Q: What is the target, and where does the binder sit?

A: It is a bacterial DUF6881 domain-containing protein, possibly just one domain of it. The site spans strands, part of a helix and neighboring loops.

Q: The target sequence is: MMYIQVKWIHSLSSEPVVMYSEIDQSGWEIRKVEVYADGRMGFASSSESKGGSGLSREPLPSIAEIAADPQFEPAEINQIDFERVWSKAHG

The starting binder, a 124-residue nanobody, is: QVQLQQSGGGLVQAGGSLRLSCAASGRTLSKYDTGWFRQAPGKEREFVGGITKTLGRPTYADSVRGRFTISRDDAKATVYLQMNSLKPEDTAVYYCATRSVSGRIELIETWDIWGQGTQVTVSS

Predicted complex (target, then binder):
Amino acid sequence: MMYIQVKWIHSLSSEPVVMYSEIDQSGWEIRKVEVYADGRMGFASSSESKGGSGLSREPLPSIAEIAADPQFEPAEINQIDFERVWSKAHG
Amino acid sequence: QVQLQQSGGGLVQAGGSLRLSCAASGRTLSKYDTGWFRQAPGKEREFVGGITKTLGRPTYADSVRGRFTISRDDAKATVYLQMNSLKPEDTAVYYCATRSVSGRIELIETWDIWGQGTQVTVSS
Repeated sequence: MMYIQVKWIHSLSSEPVVMYSEIDQSGWEIRKVEVYADGRMGFASSSESKGGSGLSREPLPSIAEIAADPQFEPAEINQIDFERVWSKAHG
Repeated sequence: QVQLQQSGGGLVQAGGSLRLSCAASGRTLSKYDTGWFRQAPGKEREFVGGITKTLGRPTYADSVRGRFTISRDDAKATVYLQMNSLKPEDTAVYYCATRSVSGRIELIETWDIWGQGTQVTVSS
């Protein structure tokens, strides 16, 4: 499993500004948390979703490919950081 | 030279639906950000929604979220704007656009190739 944080640079209030992904060995997103500028959170997995969030319908690109797009600022994170955000989004 | 060919549009009653199409000649759309903008009479052109090339993510302006849906068919090199629950204030000329150099998706100056425009008129 790989865990990433992606900051998304925009001024749209109805789109997330930070996205967290749990990614399997084939590049598929299996859990996601989305954080909005006002602190609201959405989440998604194969069994649940909230806040309008949904899992990627395609394998995610590499961190290097995401970083090549200046509207995104990706970083690798560890599982503990992802689980904290996942727990916070639930509640 | 890349060209964007728009189709769809027209006159519709409030509450109705329309689907706009934007076909790219000689371009693989998944390698470009694609977007929709609109310009009402006497107003500046404004962002409606788009799809990021990097994540394939549909994105919407606050005023249309929940009513409009953007999709892309890579085999046909076409992006669609499905507009539901239309309101008179959605009346505008709609433009599709692409860009190869990214930036904040809502900022019009970051978009470099534009379609010719399609009139959408929503009557009350």

Which residues make up the site?

A: The target contributes strand residues such as W8, M19, E34 and F72, helical E65 and I66, and loop residues I9 to P16, P61 and D69 to Q71. Numbering runs sequentially along each chain, with no antibody scheme. All structures and outcomes here are predictions, and real binding may differ.

Q: The first variant is L55V in the binder's CDR2, where leucine rests against target P61, I66 and F72. What happens?

A: Computed binding goes down sharply from the start. Valine keeps only P61, and binder T52 also loses target F72. The shorter side chain probably cannot reach across this hydrophobic patch.

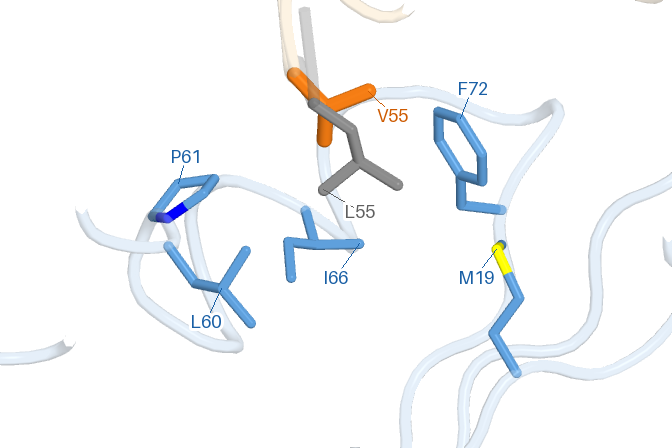
L55V near target P61, I66 and F72, with the old side chain gray, the new one orange and target residues blue. In every panel, a dashed line is a polar contact in that particular model; the text goes by what most predictions agree on, which may be fewer bonds.

Q: What about T54D+R104F? In CDR2, T54 contacts target I66, D69 and F72 and hydrogen-bonds to D69. In CDR3, R104 meets target I9 and H10 and hydrogen-bonds to S11.

A: The pair is expected to reduce affinity greatly, and the variant cannot be placed reliably. Aspartate may be repelled by target D69, and phenylalanine cannot form arginine's hydrogen bond, but the two effects are inseparable here.

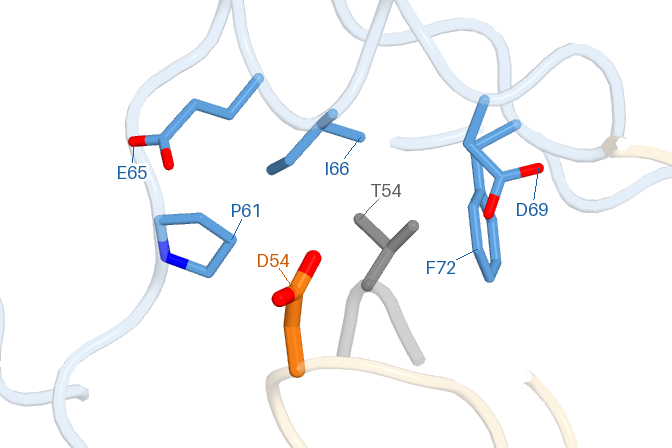
T54D, laid onto the earlier design's pose, near target I66, D69 and F72.

Q: And T54Y+E106I? T54 has those same contacts, while E106 in CDR3 lies along target H10, S11 and L12, hydrogen-bonding to the side chain and backbone of S11.

A: Computed binding goes down. Tyrosine reaches target V6 and M19 along with I66 and F72, but drops D69, and binder L55 trades target P61 and I66 for W8. Isoleucine only grazes S11 and L12. Lost hydrogen bonds at either position could be responsible.

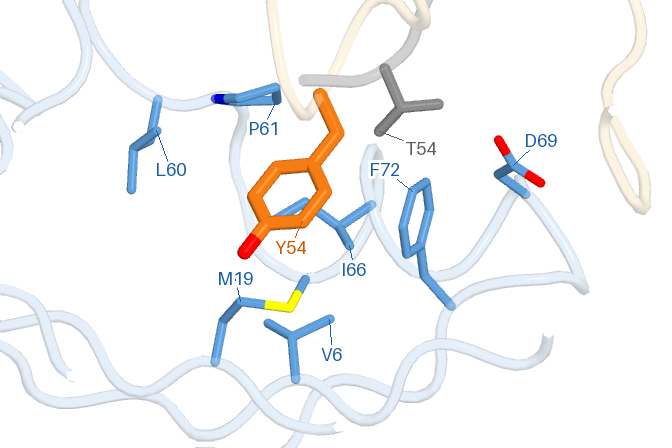
T54Y among target V6, M19, I66, D69 and F72.

Q: How does P58I+T59M fare? Both are in CDR2, where P58 just brushes target E15 and T59 lies against W8 and E15.

A: It is expected to enhance affinity and becomes the best design so far. Methionine adds target L12, isoleucine still only brushes E15, and binder R57 loses its salt bridge to E15 and its contact with P16. Extra hydrophobic contact or a changed loop shape might help, but this variant cannot assign the credit.

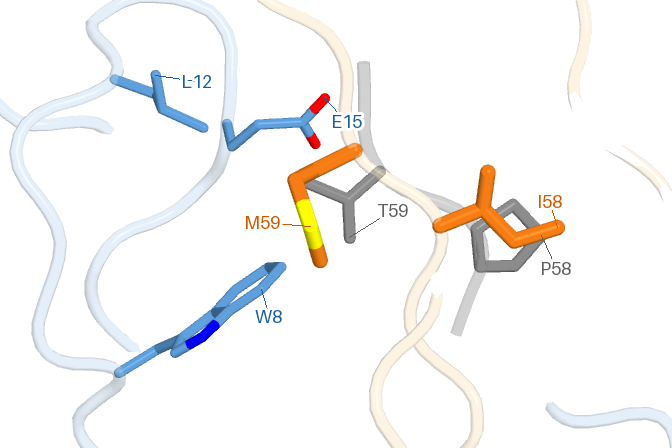
P58I+T59M beside target W8, L12 and E15.

Q: With both carried forward, what does T54L do? The threonine still touches target I66 and F72 and hydrogen-bonds to D69.

A: Computed binding goes down against the best design so far. Leucine contacts target P61, I66 and F72 but leaves D69. A hydrophobic contact apparently does not make up for the threonine hydroxyl.

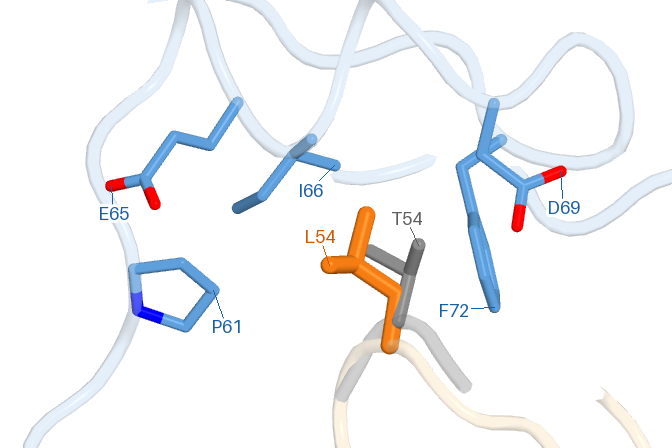
T54L near target P61, I66, D69 and F72.

Q: What of D33E in CDR1? The aspartate hydrogen-bonds to target Q71 and sits near the like charge of D69.

A: This replacement is expected to reduce affinity. Glutamate keeps both the bond and the unfavorable neighbor, while binder S102 loses target P70. The longer side chain may nudge CDR3, though the contacts explain little.

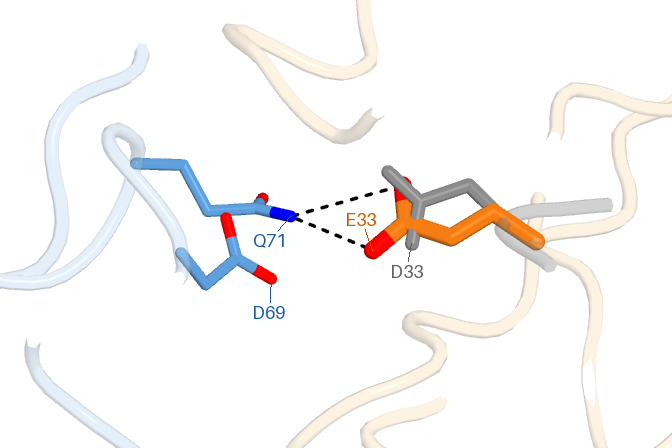
D33E beside target D69 and Q71.

Q: Consider S102N+R104F in CDR3. S102 hydrogen-bonds to target D69 and touches P70, and R104 now touches I9 and hydrogen-bonds to S11.

A: Computed binding goes down a long way. Asparagine bonds to the backbone of target A68 and touches D69 and P70, while phenylalanine meets I9 and Q71 without the S11 bond. Binder D33, F47 and T52 also lose contacts, suggesting a wider disturbance. Both variants containing R104F fare badly, but neither isolates it.

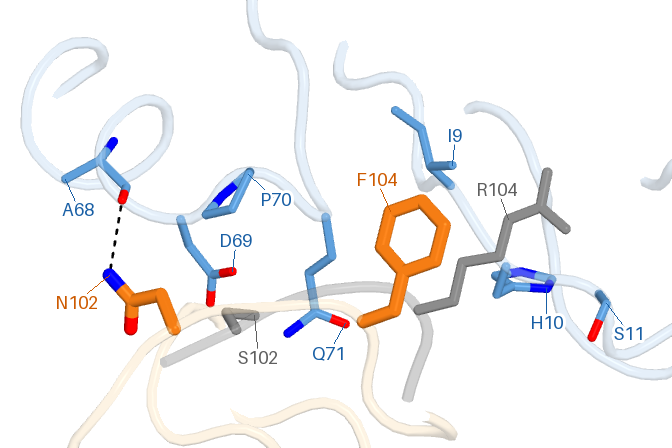
S102N+R104F with target I9, S11 and A68 to Q71.

Q: What does T54F give, in place of the threonine that meets target I66, D69 and F72?

A: A large drop in computed binding, with no dependable placement on the target. The ring is probably too bulky here, and it offers D69 no hydrogen bond.

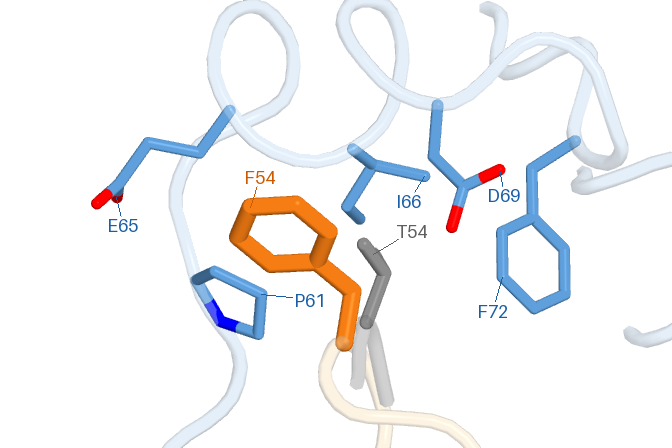
T54F near target I66, D69 and F72.

Q: And I58P, which restores proline where isoleucine makes only glancing contact with target E15?

A: It is expected to reduce affinity, so isoleucine stays. Proline likewise hardly meets E15, and binder R57 actually regains its E15 salt bridge and P16 contact. The contacts do not explain the result, but it shows that I58 matters. Perhaps freedom from proline's backbone constraint suits CDR2.

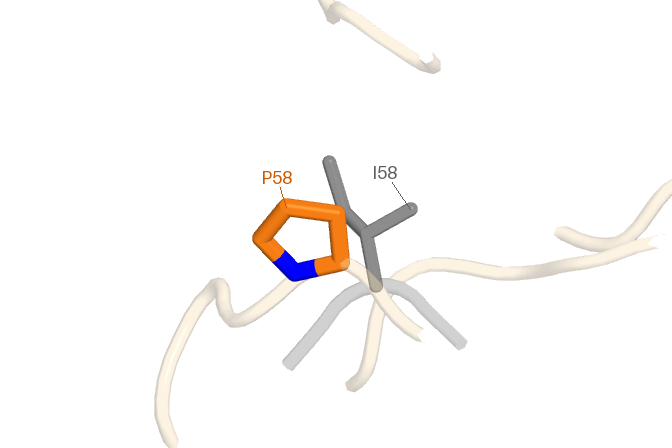
I58P, with no target residue close enough to be drawn.

Q: How about T52R in CDR2, where threonine sits against target Q71 and F72?

A: Computed binding goes down steeply, and the variant has no trustworthy pose. A long, charged side chain probably does not fit where the small threonine meets the F72 ring.

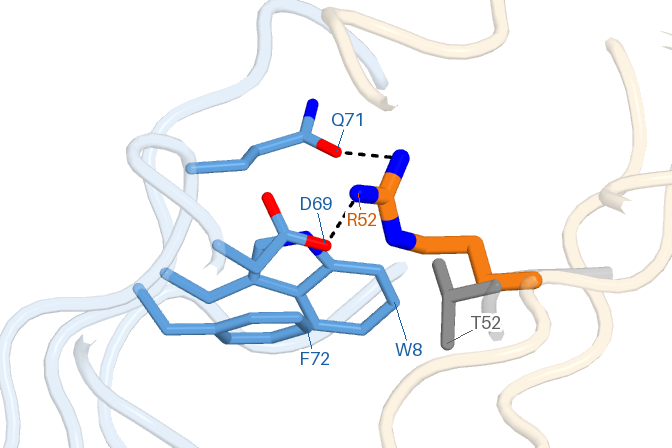
T52R near target W8, D69, Q71 and F72.

Q: What happens with R99A+S102Y in CDR3? R99 only skims target Q71, while S102 hydrogen-bonds to D69 and touches P70.

A: Together they are expected to reduce affinity. Alanine makes no lasting contact, and tyrosine lies over target A68, D69 and P70 without the hydrogen bond. Binder G103 gains a backbone bond to target Q71, but binder D33 and R104 lose their bonds to Q71 and S11. Either replacement may reshape the loop.

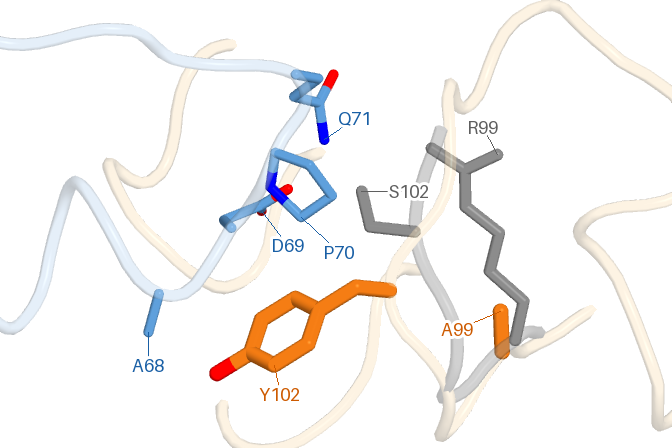
R99A+S102Y beside target A68, D69, P70 and Q71.

Q: And M59L+S102H? M59 contacts target W8, L12 and E15, and S102 again has its D69 bond and P70 contact.

A: Computed binding stays about level, and neither replacement is kept. Leucine retains all three of methionine's partners. Histidine only grazes target D69 to Q71, while binder V101 picks up D69. The serine's bond may be dispensable, unless the two replacements offset each other.

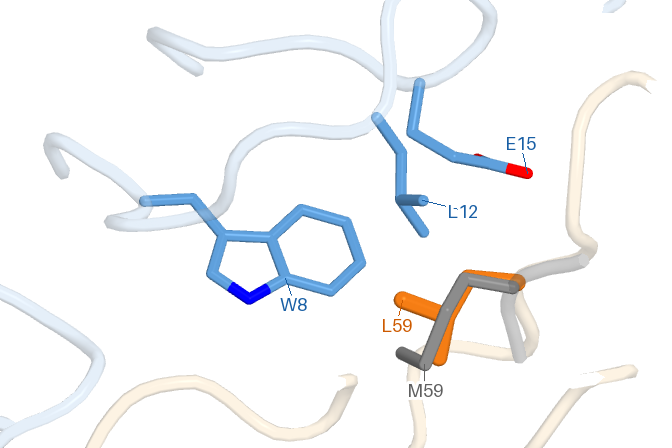
M59L beside target W8, L12 and E15.

Q: What does R57K do in CDR2? The arginine lies against target W8, M19 and F72 and forms a salt bridge with E34, close to the like charge of K32.

A: Expected affinity is essentially unchanged, and arginine stays. Lysine reproduces all these interactions, so a long side chain with a positive tip seems sufficient.

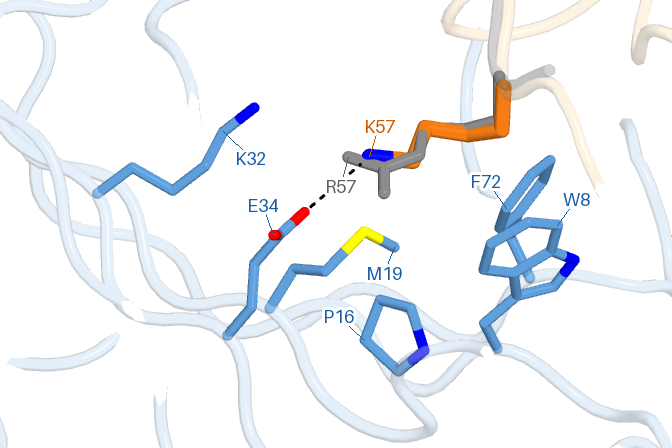
R57K among target W8, M19, K32, E34 and F72.

Q: What about M59T, which returns threonine to where methionine touches target W8, L12 and E15?

A: Computed binding goes up, making this the best design so far. Threonine keeps all three contacts and adds a hydrogen bond to E15, and binder R57 regains its E15 salt bridge. These likely outweigh the losses, including binder Y60's backbone bond to E15 and binder D62's bond to the target S14 backbone. The earlier gain therefore appears to come from P58I.

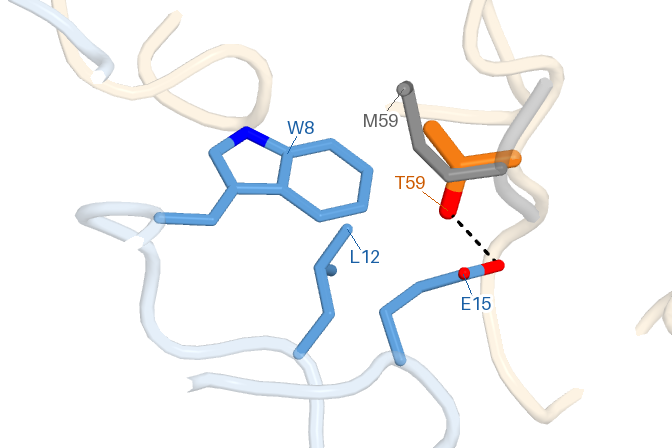
M59T beside target W8, L12 and E15.

Q: Building on that, how does T54M+G103H fare? T54 contacts target I66 and F72 and bonds to D69, while G103 in CDR3 scarcely reaches Q71.

A: The pair is expected to reduce affinity. Methionine spreads across target P61, E65, I66, D69 and F72 but loses the hydrogen bond, and histidine still scarcely reaches Q71. This fits a preference for threonine at 54, although losing the flexible glycine could contribute.

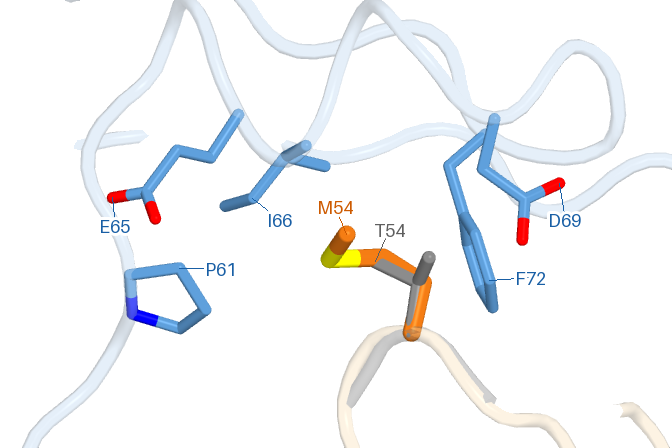
T54M among target P61, E65, I66, D69 and F72.

Q: And L55P+R104S? L55 covers target P61, I66 and F72, and R104 touches I9 and H10 and bonds to S11.

A: Computed binding goes down heavily, and no reliable complex emerges. Both new side chains are shorter and may fall short of their partners, and proline could distort CDR2. Their shares of the loss are unknown.

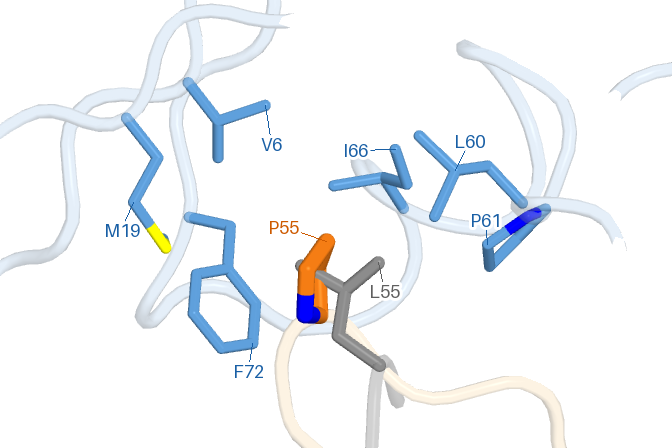
L55P near target P61, I66 and F72.

Q: What comes of L55R+G103E, replacing that same leucine on target P61, I66 and F72 and the glycine at the edge of Q71?

A: It is expected to reduce affinity substantially. Arginine keeps only F72, and glutamate hardly contacts Q71. Binder T52 loses target Q71, and binder R57 trades target M19 for P16. A charge probably suits the hydrophobic patch poorly, though G103E may share the blame.

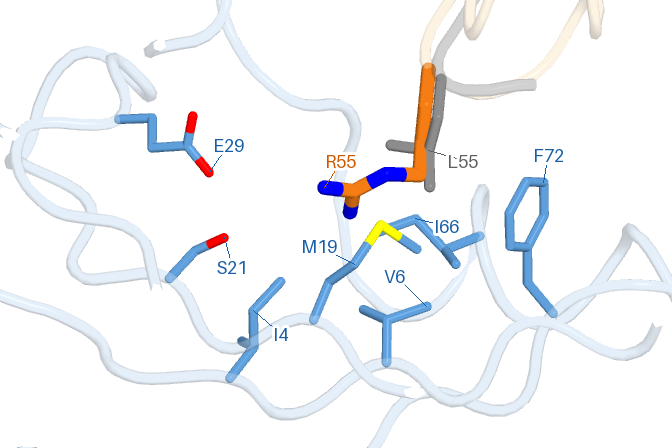
L55R near target V6, M19, I66 and F72.

Q: Which design is best overall?

A: It is the starting nanobody with P58I alone, which is expected to enhance affinity and has a confidently predicted interface. Its sequence is: QVQLQQSGGGLVQAGGSLRLSCAASGRTLSKYDTGWFRQAPGKEREFVGGITKTLGRITYADSVRGRFTISRDDAKATVYLQMNSLKPEDTAVYYCATRSVSGRIELIETWDIWGQGTQVTVSS

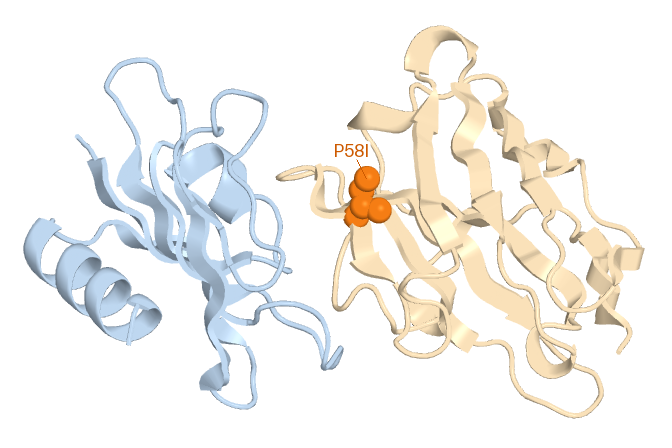
The final complex, with the target pale blue, the binder pale orange and the changed side chain, I58, as orange spheres.

Q: What does this target want from a binder?

A: The predictions favor a closely fitted CDR2: a small threonine at 52 against target F72, threonine at 54 to hydrogen-bond with D69, and leucine at 55 to cover P61, I66 and F72. They favor arginine or lysine at 57, crossing target W8 toward E34, isoleucine over proline at 58, and threonine at 59 to bond with E15.

Elsewhere, they prefer aspartate to glutamate at binder 33. Binder R104 and E106 hydrogen-bond to target S11 and seem worth keeping, though neither is changed alone, while position 102 may have some latitude. The framework adds F47 against target L12, and D62 and R65 along target S13 to E15, all untested.

The predictions disfavor arginine at 52, larger hydrophobic side chains at 54, and a shorter or probably a charged one at 55. Above all, they warn against trading a well-placed hydrogen bond for broader hydrophobic contact.